Researcher: The target is a beta-lactamase hydrolase-like protein from Gammaproteobacteria, with the sequence MNITELSSQYFVSPQIEVSDLVSLKAQGFDVIVNNRPDGEAEDQPSSADIQAAAEQAGLRYVYNPVDLKTLSQKEVLAQDELIKADEKVFAFCRTGTRSSVLWVLANQKDEMSFVSLVAEVMKKGFDLGRCLPAMERLKKA

The starting design is a 76-residue minibinder: NKFEELLEQLKKKIEELAEEGYPHLAEFAYKLYALAAREYRRAEAKGEDVREILKKLLQFIEAMEEFLKRKRKREQ

This is the structural model for those sequences.
């Protein structure tokens, strides 16, 4: 499992498997957020299967799917609610990139903070370059 | 001065990003160049503290350097 810390309470990962949920609970996570729309790949675990495993392990589960072409304030606000809830958040999509995009958009306060947050995520190894057109539709001025 | 040094470093990073095939990042870095120059001149004219502008500019330059290092290693 390849987990990347963006803050003390927000972590991102590539796609997980159903068998990973027990370990995530043991690591002290409170909520699992799935940012990957169902049906992106044939071998992708469904949101329903991940949800069942998360709840069996004692984790809260949220489905907040992101498609960069249609990304709107709705997905940002949903993720922001989790970030502000003072819980240890595990967010995943295919690579962790879309989960990182939401973290930037939820935490931005102004144009300079948006730049700083993009820099932080890219320093962690996520290539946000192709995401920037979508993200800039939602940045604060 | 330090601000002029950081702007020159950012200009070189914009050129590197464009040359190495990252046009969206190069455009983003160019927008930062214009933003940082405008905000620095405004703060300087008003006698305001410029340290946060310098810190954010340096942070971005370092992040782009690290990004390019990672991409170059993967091409090996």
């Amino acid at each position: 499992m390849n987990i990347t810390e963006l803050s003390s309470q927000y972590f991102v990962s590539p796609q997980i498997e159903v068998s990973d949920l027990v370990s995530l609970k043991a690591q002290g996570f409170d909520v699992i957020v799935n940012n990957r729309p169902d049906g992106e790949a044939e071998d992708q675990p469904s949101s329903a299967d991940i949800q069942a495993a998360a709840e069996q392990a004692g984790l809260r589960y949220v489905y907040n799917p992101v498609d960069l072409k249609t990304l709107s304030q709705k997905e940002v606000l949903a993720q922001d609610e989790l970030i502000k809830a003072d819980e240890k958040v595990f967010a995943f999509c295919r690579t962790g990139t879309r989960s990182s995009v939401l973290w930037v958009l939820a935490n931005q306060k102004d144009e300079m903070s948006f730049v700083s947050l993009v820099a932080e995520v890219m320093k962690k190894g996520f290539d946000l370059g192709r995401c920037l057109p979508a993200m800039e539709r939602l940045k604060k001025a | 001065n330090k601000f002029e040094e950081l702007l020159e470093q950012l200009k070189k990073k914009i050129e590197e990003l464009a040359e190495e095939g990252y046009p969206h990042l190069a455009e983003f870095a160019y927008k930062l160049y214009a933003l940082a120059a405008r905000e620095y001149r405004r703060a300087e004219a008003k006698g305001e503290d410029v340290r946060e502008i310098l810190k954010k500019l340096l942070q971005f330059i370092e992040a782009m350097e690290e990004f390019l290092k990672r991409k170059r290693k993967r091409e090996q």

How does it sit?

Modeller: All structures and outcomes here are computed, not measured, so real binding may differ. Residues numbered above 100 are the target's, and the rest are the binder's. The binder's second and third helices lie against a mostly helical patch, covering Met112, Val115, Ala119 and Met122. At the edges, Lys31 pairs with Glu136 and Lys71 with Asp127.

Researcher: Phe67, on the third helix, rests against Met122 and Asp127. What does phenylalanine 67 to aspartate do?

Modeller: It is predicted to be very harmful, leaving no reliable pose. A negative charge probably suits neither nonpolar Met122 nor acidic Asp127.

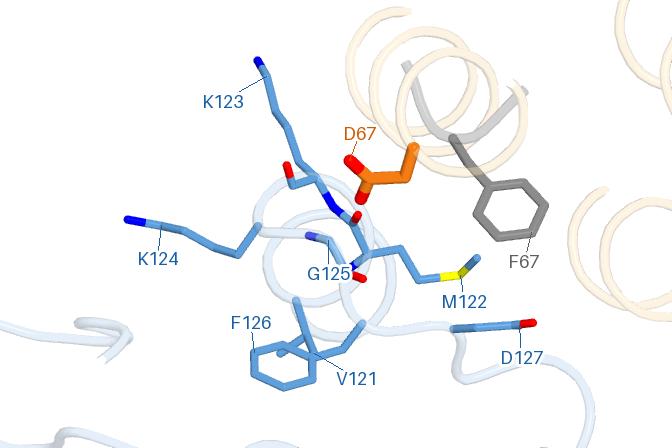
Phenylalanine 67 (gray) to aspartate (orange), overlaid on the earlier pose, with the target's Met122 and Asp127 in blue. In every panel, a dashed line is a polar contact in that particular model; the description keeps to bonds found in a majority of the models.

Researcher: Further along, Arg70 hydrogen-bonds to the backbone of Lys123 and Lys124 and touches Gly125. What about arginine 70 to tyrosine?

Modeller: The prediction is that it is harmful. Tyrosine still touches Gly125, but the backbone bonds and the Lys71 salt bridge disappear. Arginine's several hydrogen-bond donors likely suit the carbonyls where this target helix ends.

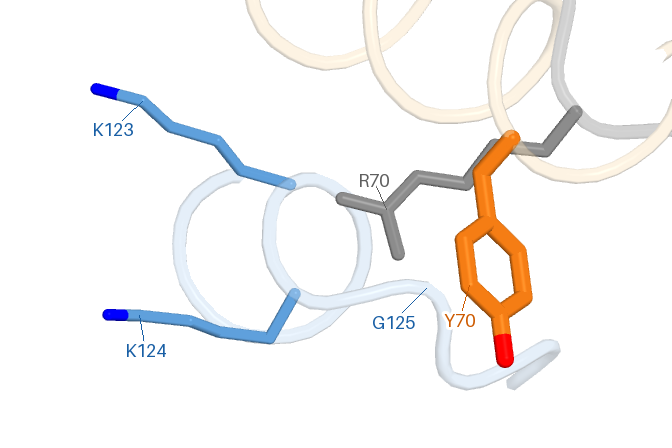
Arginine 70 to tyrosine, beside Lys123, Lys124 and Gly125.

Researcher: Phe60, in the middle of the third helix, contacts Val115. And phenylalanine 60 to tyrosine?

Modeller: That is predicted to be highly harmful. Tyrosine adds Ala119, but His24 loses Pro133, Leu32 loses Met112, and Lys71 loses its salt bridge. Accommodating the hydroxyl may shift the whole interface.

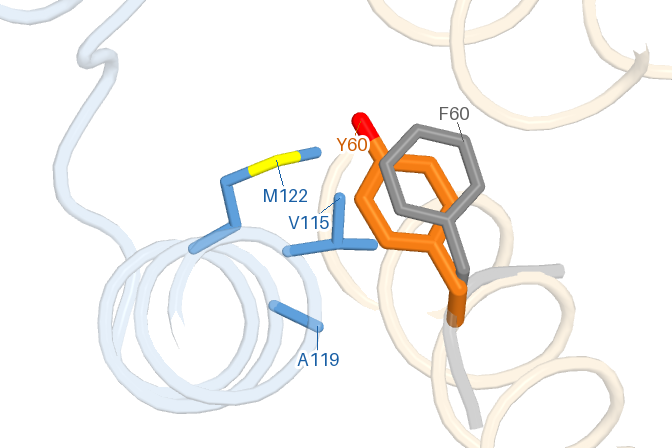
Phenylalanine 60 to tyrosine, with Val115, Ala119 and Met122.

Researcher: Take phenylalanine 67 to valine, replacing the ring against Met122 and Asp127.

Modeller: This mutation is predicted to be helpful, and the variant becomes the incumbent. Valine keeps Met122 and leaves Asp127. Elsewhere, Phe60 takes over Val118 from Phe28, and Glu39 reaches Met112 as Leu32 leaves it. A compact nonpolar group may let the helices settle better.

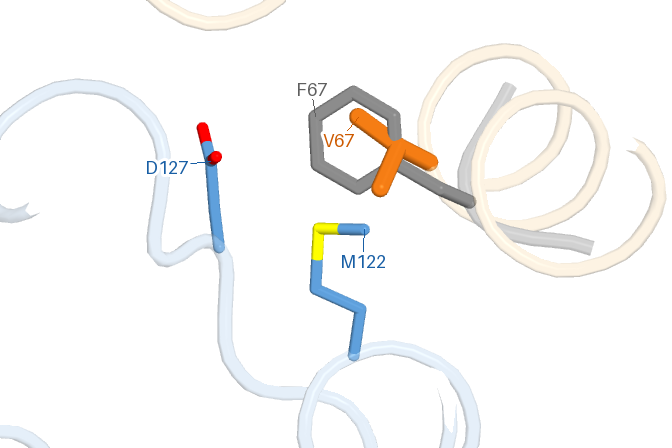
Phenylalanine 67 to valine, near Met122 and Asp127.

Researcher: Phe60 now touches Val115, Val118, Ala119 and Met122. How does phenylalanine 60 to arginine fare?

Modeller: It is predicted to be severely harmful, with no dependable placement of the binder. These nonpolar neighbours presumably cannot compensate for burying a charge.

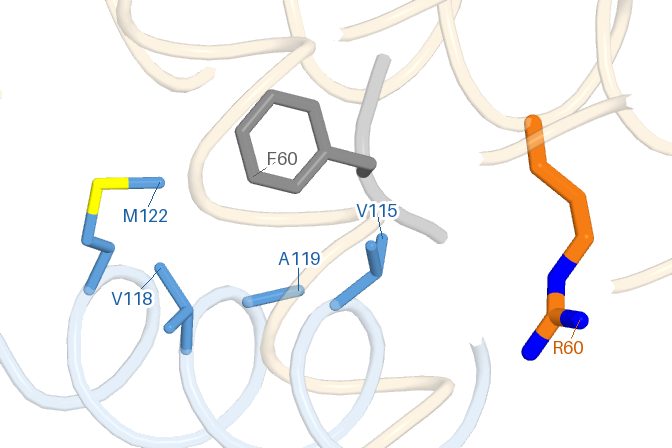
Phenylalanine 60 to arginine, overlaid on the earlier pose among Val115, Val118, Ala119 and Met122.

Researcher: Next door, Gln59 hydrogen-bonds to Ser116 and lies against it and Ala119. What of glutamine 59 to serine?

Modeller: Serine is predicted to be helpful, so it joins Val67 in the incumbent. It trades those contacts for a hydrogen bond to Lys123. A short polar side chain may fit more easily here.

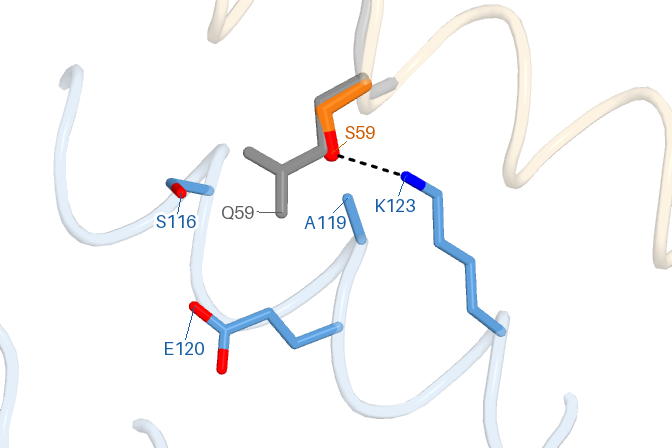
Glutamine 59 to serine, with Ser116, Ala119 and Lys123.

Researcher: One turn on, Ala63 meets Ala119, Met122 and Lys123. What happens with alanine 63 to arginine?

Modeller: The variant has no convincing pose, and the mutation is predicted to be very harmful. Arginine probably lacks room, and it brings positive charge beside Lys123.

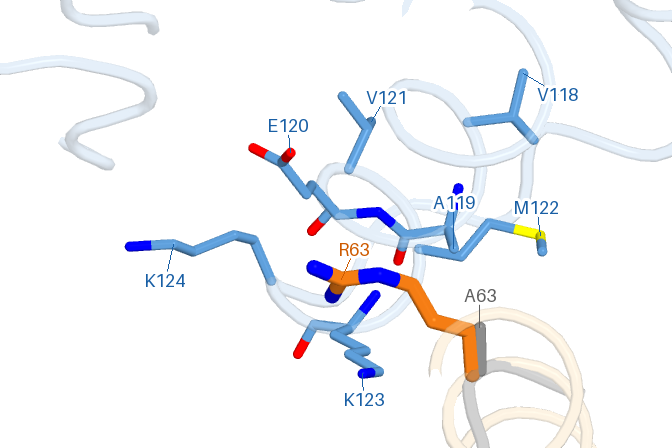
Alanine 63 to arginine, overlaid on the earlier pose by Ala119, Met122 and Lys123.

Researcher: Consider phenylalanine 60 to proline, in that cluster of Val115, Val118, Ala119 and Met122.

Modeller: Proline is predicted to be harmful. It retains only Ala119, while Phe28 shifts onto Val118 and off Phe114 and Glu136. The likely costs are lost packing and a strained helix.

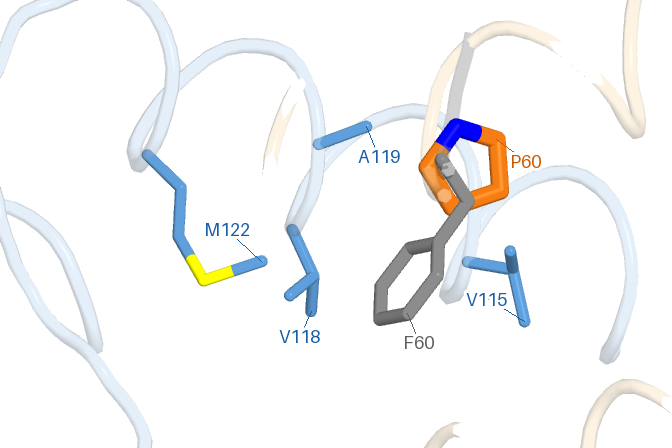
Phenylalanine 60 to proline, facing Val115, Val118, Ala119 and Met122.

Researcher: In the incumbent, Arg70 bonds to the Met122 backbone and touches Gly125. And arginine 70 to glutamate?

Modeller: That substitution is predicted to be strongly harmful. Glutamate makes no lasting target contact, probably because it cannot donate hydrogen bonds to carbonyls and is repelled by Asp127.

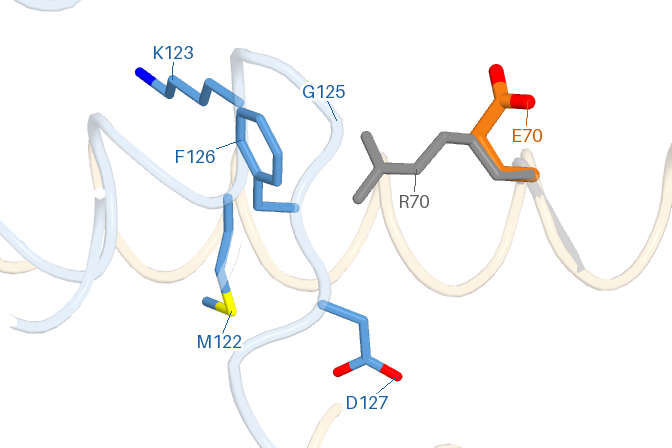
Arginine 70 to glutamate, near Met122, Gly125 and Asp127.

Researcher: Val67 sits against Met122. What about valine 67 to alanine?

Modeller: Alanine is predicted to be very harmful. It only grazes Met122, Phe60 loses Val118 and Met122, and Tyr22 loses Asp127. The position seems to need more nonpolar bulk than a methyl group.

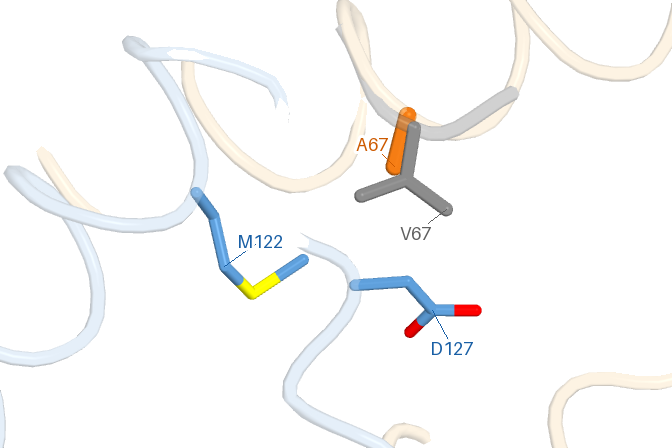
Valine 67 to alanine, with Met122 and Asp127.

Researcher: Suppose we take arginine 70 to tryptophan, where arginine holds the Met122 backbone and touches Gly125.

Modeller: The model predicts this to be highly harmful. The ring spreads over Gly125, Phe126 and Asp127, but the backbone bond goes, and Ala63 loses Lys123. Extra surface apparently cannot replace that hydrogen bond.

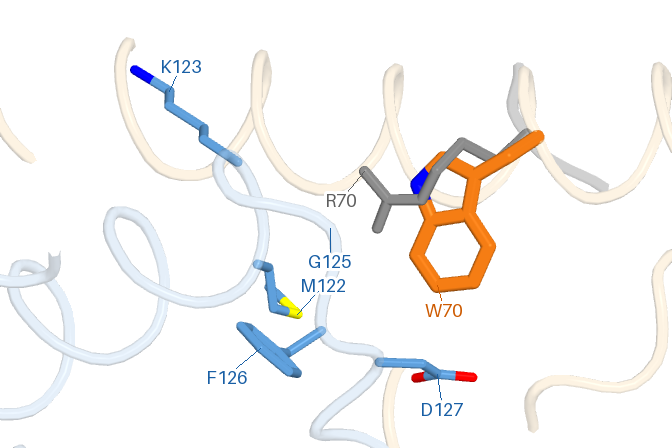
Arginine 70 to tryptophan, alongside Gly125, Phe126 and Asp127.

Researcher: On the second helix, Arg38 forms a salt bridge with Glu111. What does arginine 38 to asparagine do?

Modeller: It is predicted to be very harmful. Asparagine has no stable target contact, and Phe60 loses Val118. Being short and neutral, it presumably cannot secure this edge.

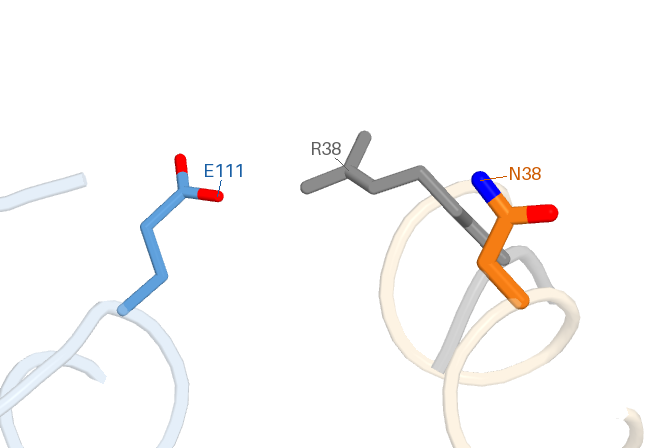
Arginine 38 to asparagine, opposite Glu111.

Researcher: How about phenylalanine 60 to leucine, against Val115, Val118, Ala119 and Met122?

Modeller: Though nonpolar, leucine is predicted to be severely harmful. It merely brushes Ala119 and Met122, and His24 loses Pro133. The ring's size and shape seem to matter, although the contacts don't explain why proline costs less.

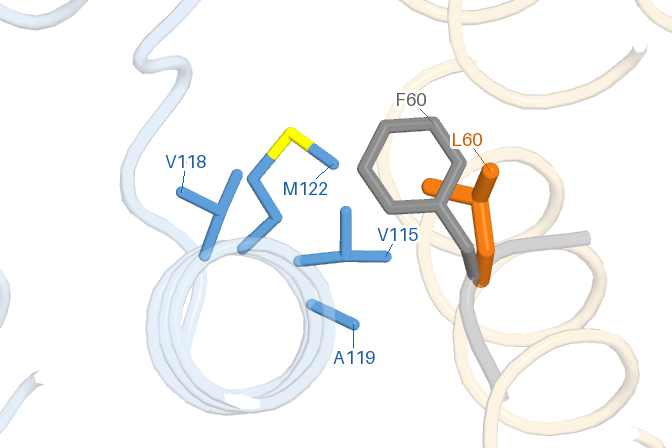
Phenylalanine 60 to leucine, among Val115, Val118, Ala119 and Met122.

Researcher: And arginine 70 to threonine, at the Met122 backbone and Gly125?

Modeller: Threonine is predicted to be strongly harmful. It keeps no consistent hold on the target, and Phe60 loses Val118. Its hydroxyl probably cannot reach the backbone.

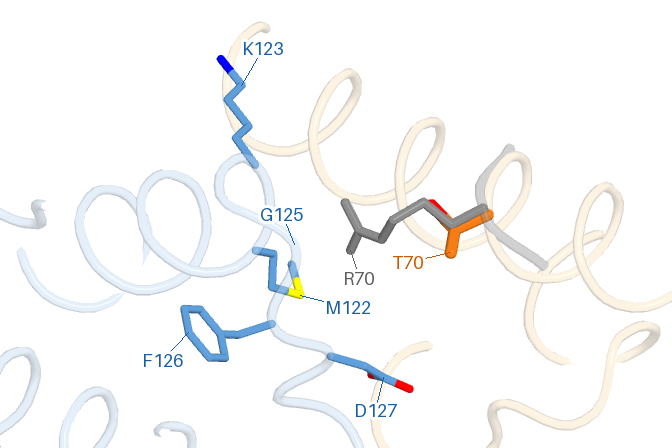
Arginine 70 to threonine, near Met122, Lys123 and Gly125.

Researcher: What follows from alanine 63 to tyrosine, facing Ala119, Met122 and Lys123?

Modeller: The change is predicted to be very harmful, and no trustworthy pose emerges. Neutral tyrosine fares like arginine, which suggests that bulk is the problem.

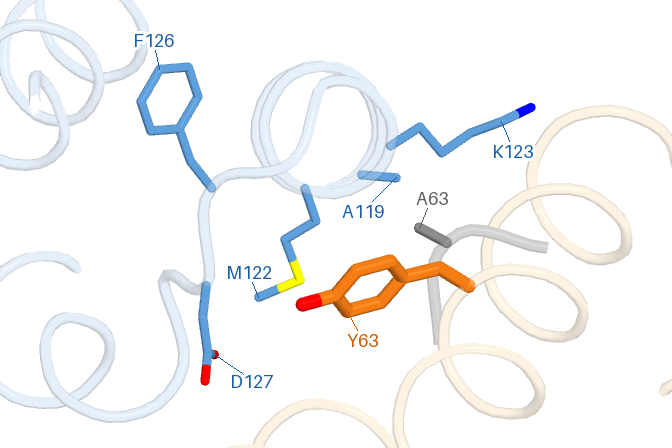
Alanine 63 to tyrosine, overlaid on the earlier pose by Ala119, Met122 and Lys123.

Researcher: One variant combines tyrosine 22 to leucine, leucine 25 to histidine and lysine 56 to valine. Tyr22, in a loop, touches Asp127. Leu25, on the second helix, touches Met122, and Lys56, on the third, touches Met112 and Ser116.

Modeller: Together they are predicted to be helpful, and all three enter the incumbent. Leu22 has no regular target contact. His25 keeps Met122, adds Gly129 and hydrogen-bonds to Asp127, while Val56 adds Val115. Ile53 reaches Met112 and Met64 reaches Met122, though Phe60 loses Val118 and Met122. The new hydrogen bond and nonpolar packing may both contribute, but no mutation can be credited alone.

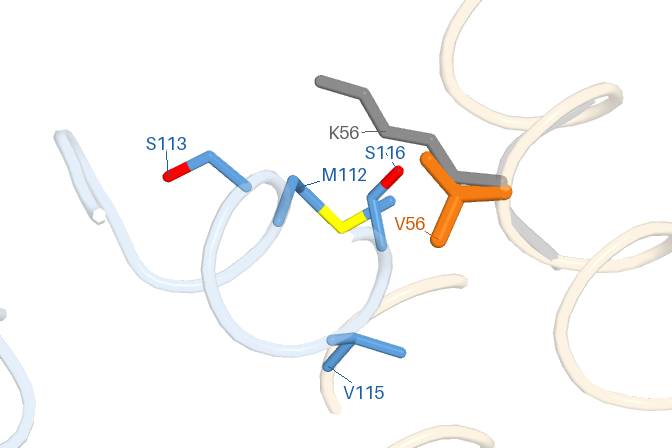
Lysine 56 to valine, with Met112, Val115 and Ser116.

Researcher: Met64, on the third helix, now lies against Met122. What about methionine 64 to phenylalanine?

Modeller: Phenylalanine is predicted to be highly harmful. It still touches Met122, but His25 no longer does, and Ser59 loses its bond to Lys123. The rigid ring may crowd a space that flexible methionine fits.

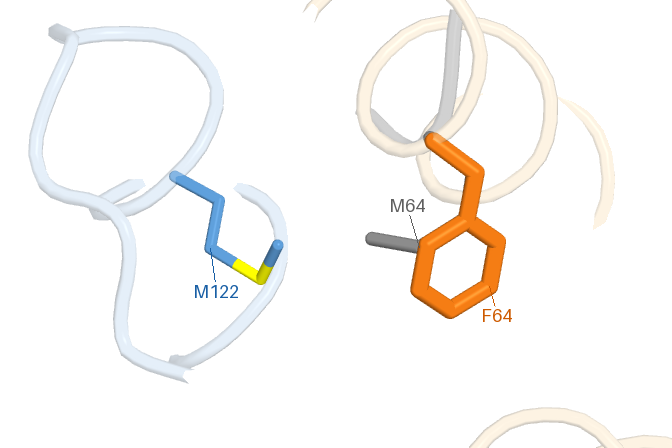
Methionine 64 to phenylalanine, against Met122.

Researcher: Take lysine 46 to serine, alanine 63 to glycine and glutamate 66 to isoleucine together. Ala63 touches Ala119 and Lys123, while Lys46, on the second helix, and Glu66, on the third, have no persistent target contact.

Modeller: The combination is predicted to be harmful. Ser46 stays clear, Gly63 scarcely reaches Lys123, and Ile66 lies against that lysine. Phe60 loses Val115, and Arg70 loses its bond to Met122. Glycine may loosen the helix, but the three effects cannot be separated.

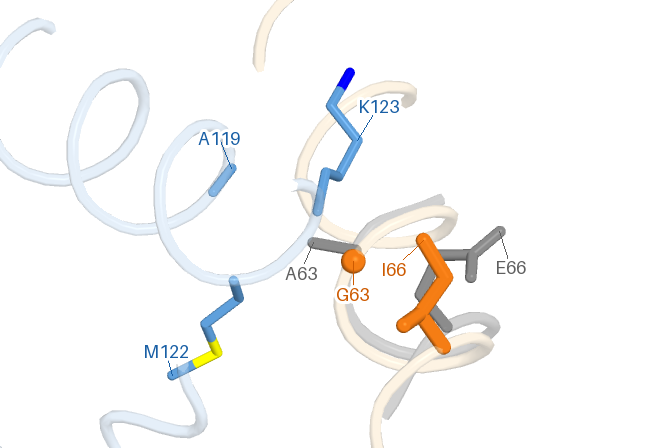
Alanine 63 to glycine and glutamate 66 to isoleucine, near Ala119, Met122 and Lys123.

Researcher: Which design is best overall?

Modeller: The incumbent with Leu22, His25, Val56, Ser59 and Val67. It has a confidently modelled interface and is predicted to be far better than the start. Its sequence is NKFEELLEQLKKKIEELAEEGLPHHAEFAYKLYALAAREYRRAEAKGEDVREILKVLLSFIEAMEEVLKRKRKREQ

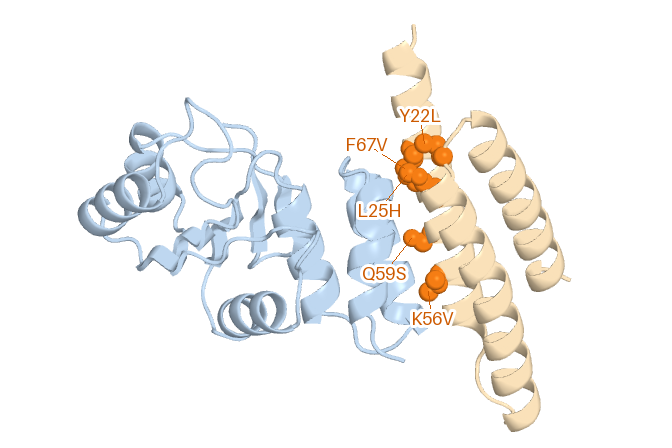
The final complex, with the target pale blue, the binder pale orange and the changed side chains as orange spheres.

Researcher: What does this target want from a binder?

Modeller: The predictions favor a closely fitted nonpolar core over Val115, Ala119 and Met122: phenylalanine at 60, small alanine at 63, flexible methionine at 64 and compact valine at 67. Phe28, Leu32 and Leu35 extend that cover, though none was varied.

Around it, they favor polar groups with the right reach: Arg70 for the backbone at the target helix's end, and Ser59 for Lys123. Arginine is preferred to asparagine at 38, although its Glu111 salt bridge is not among the final contacts. His25 and Val56 have support only together with Leu22.

They disfavor charge in the core, bulk at 63, a ring at 64, shrinking 67 to alanine, and every tested replacement of Phe60 or Arg70, even those that touch more of the target.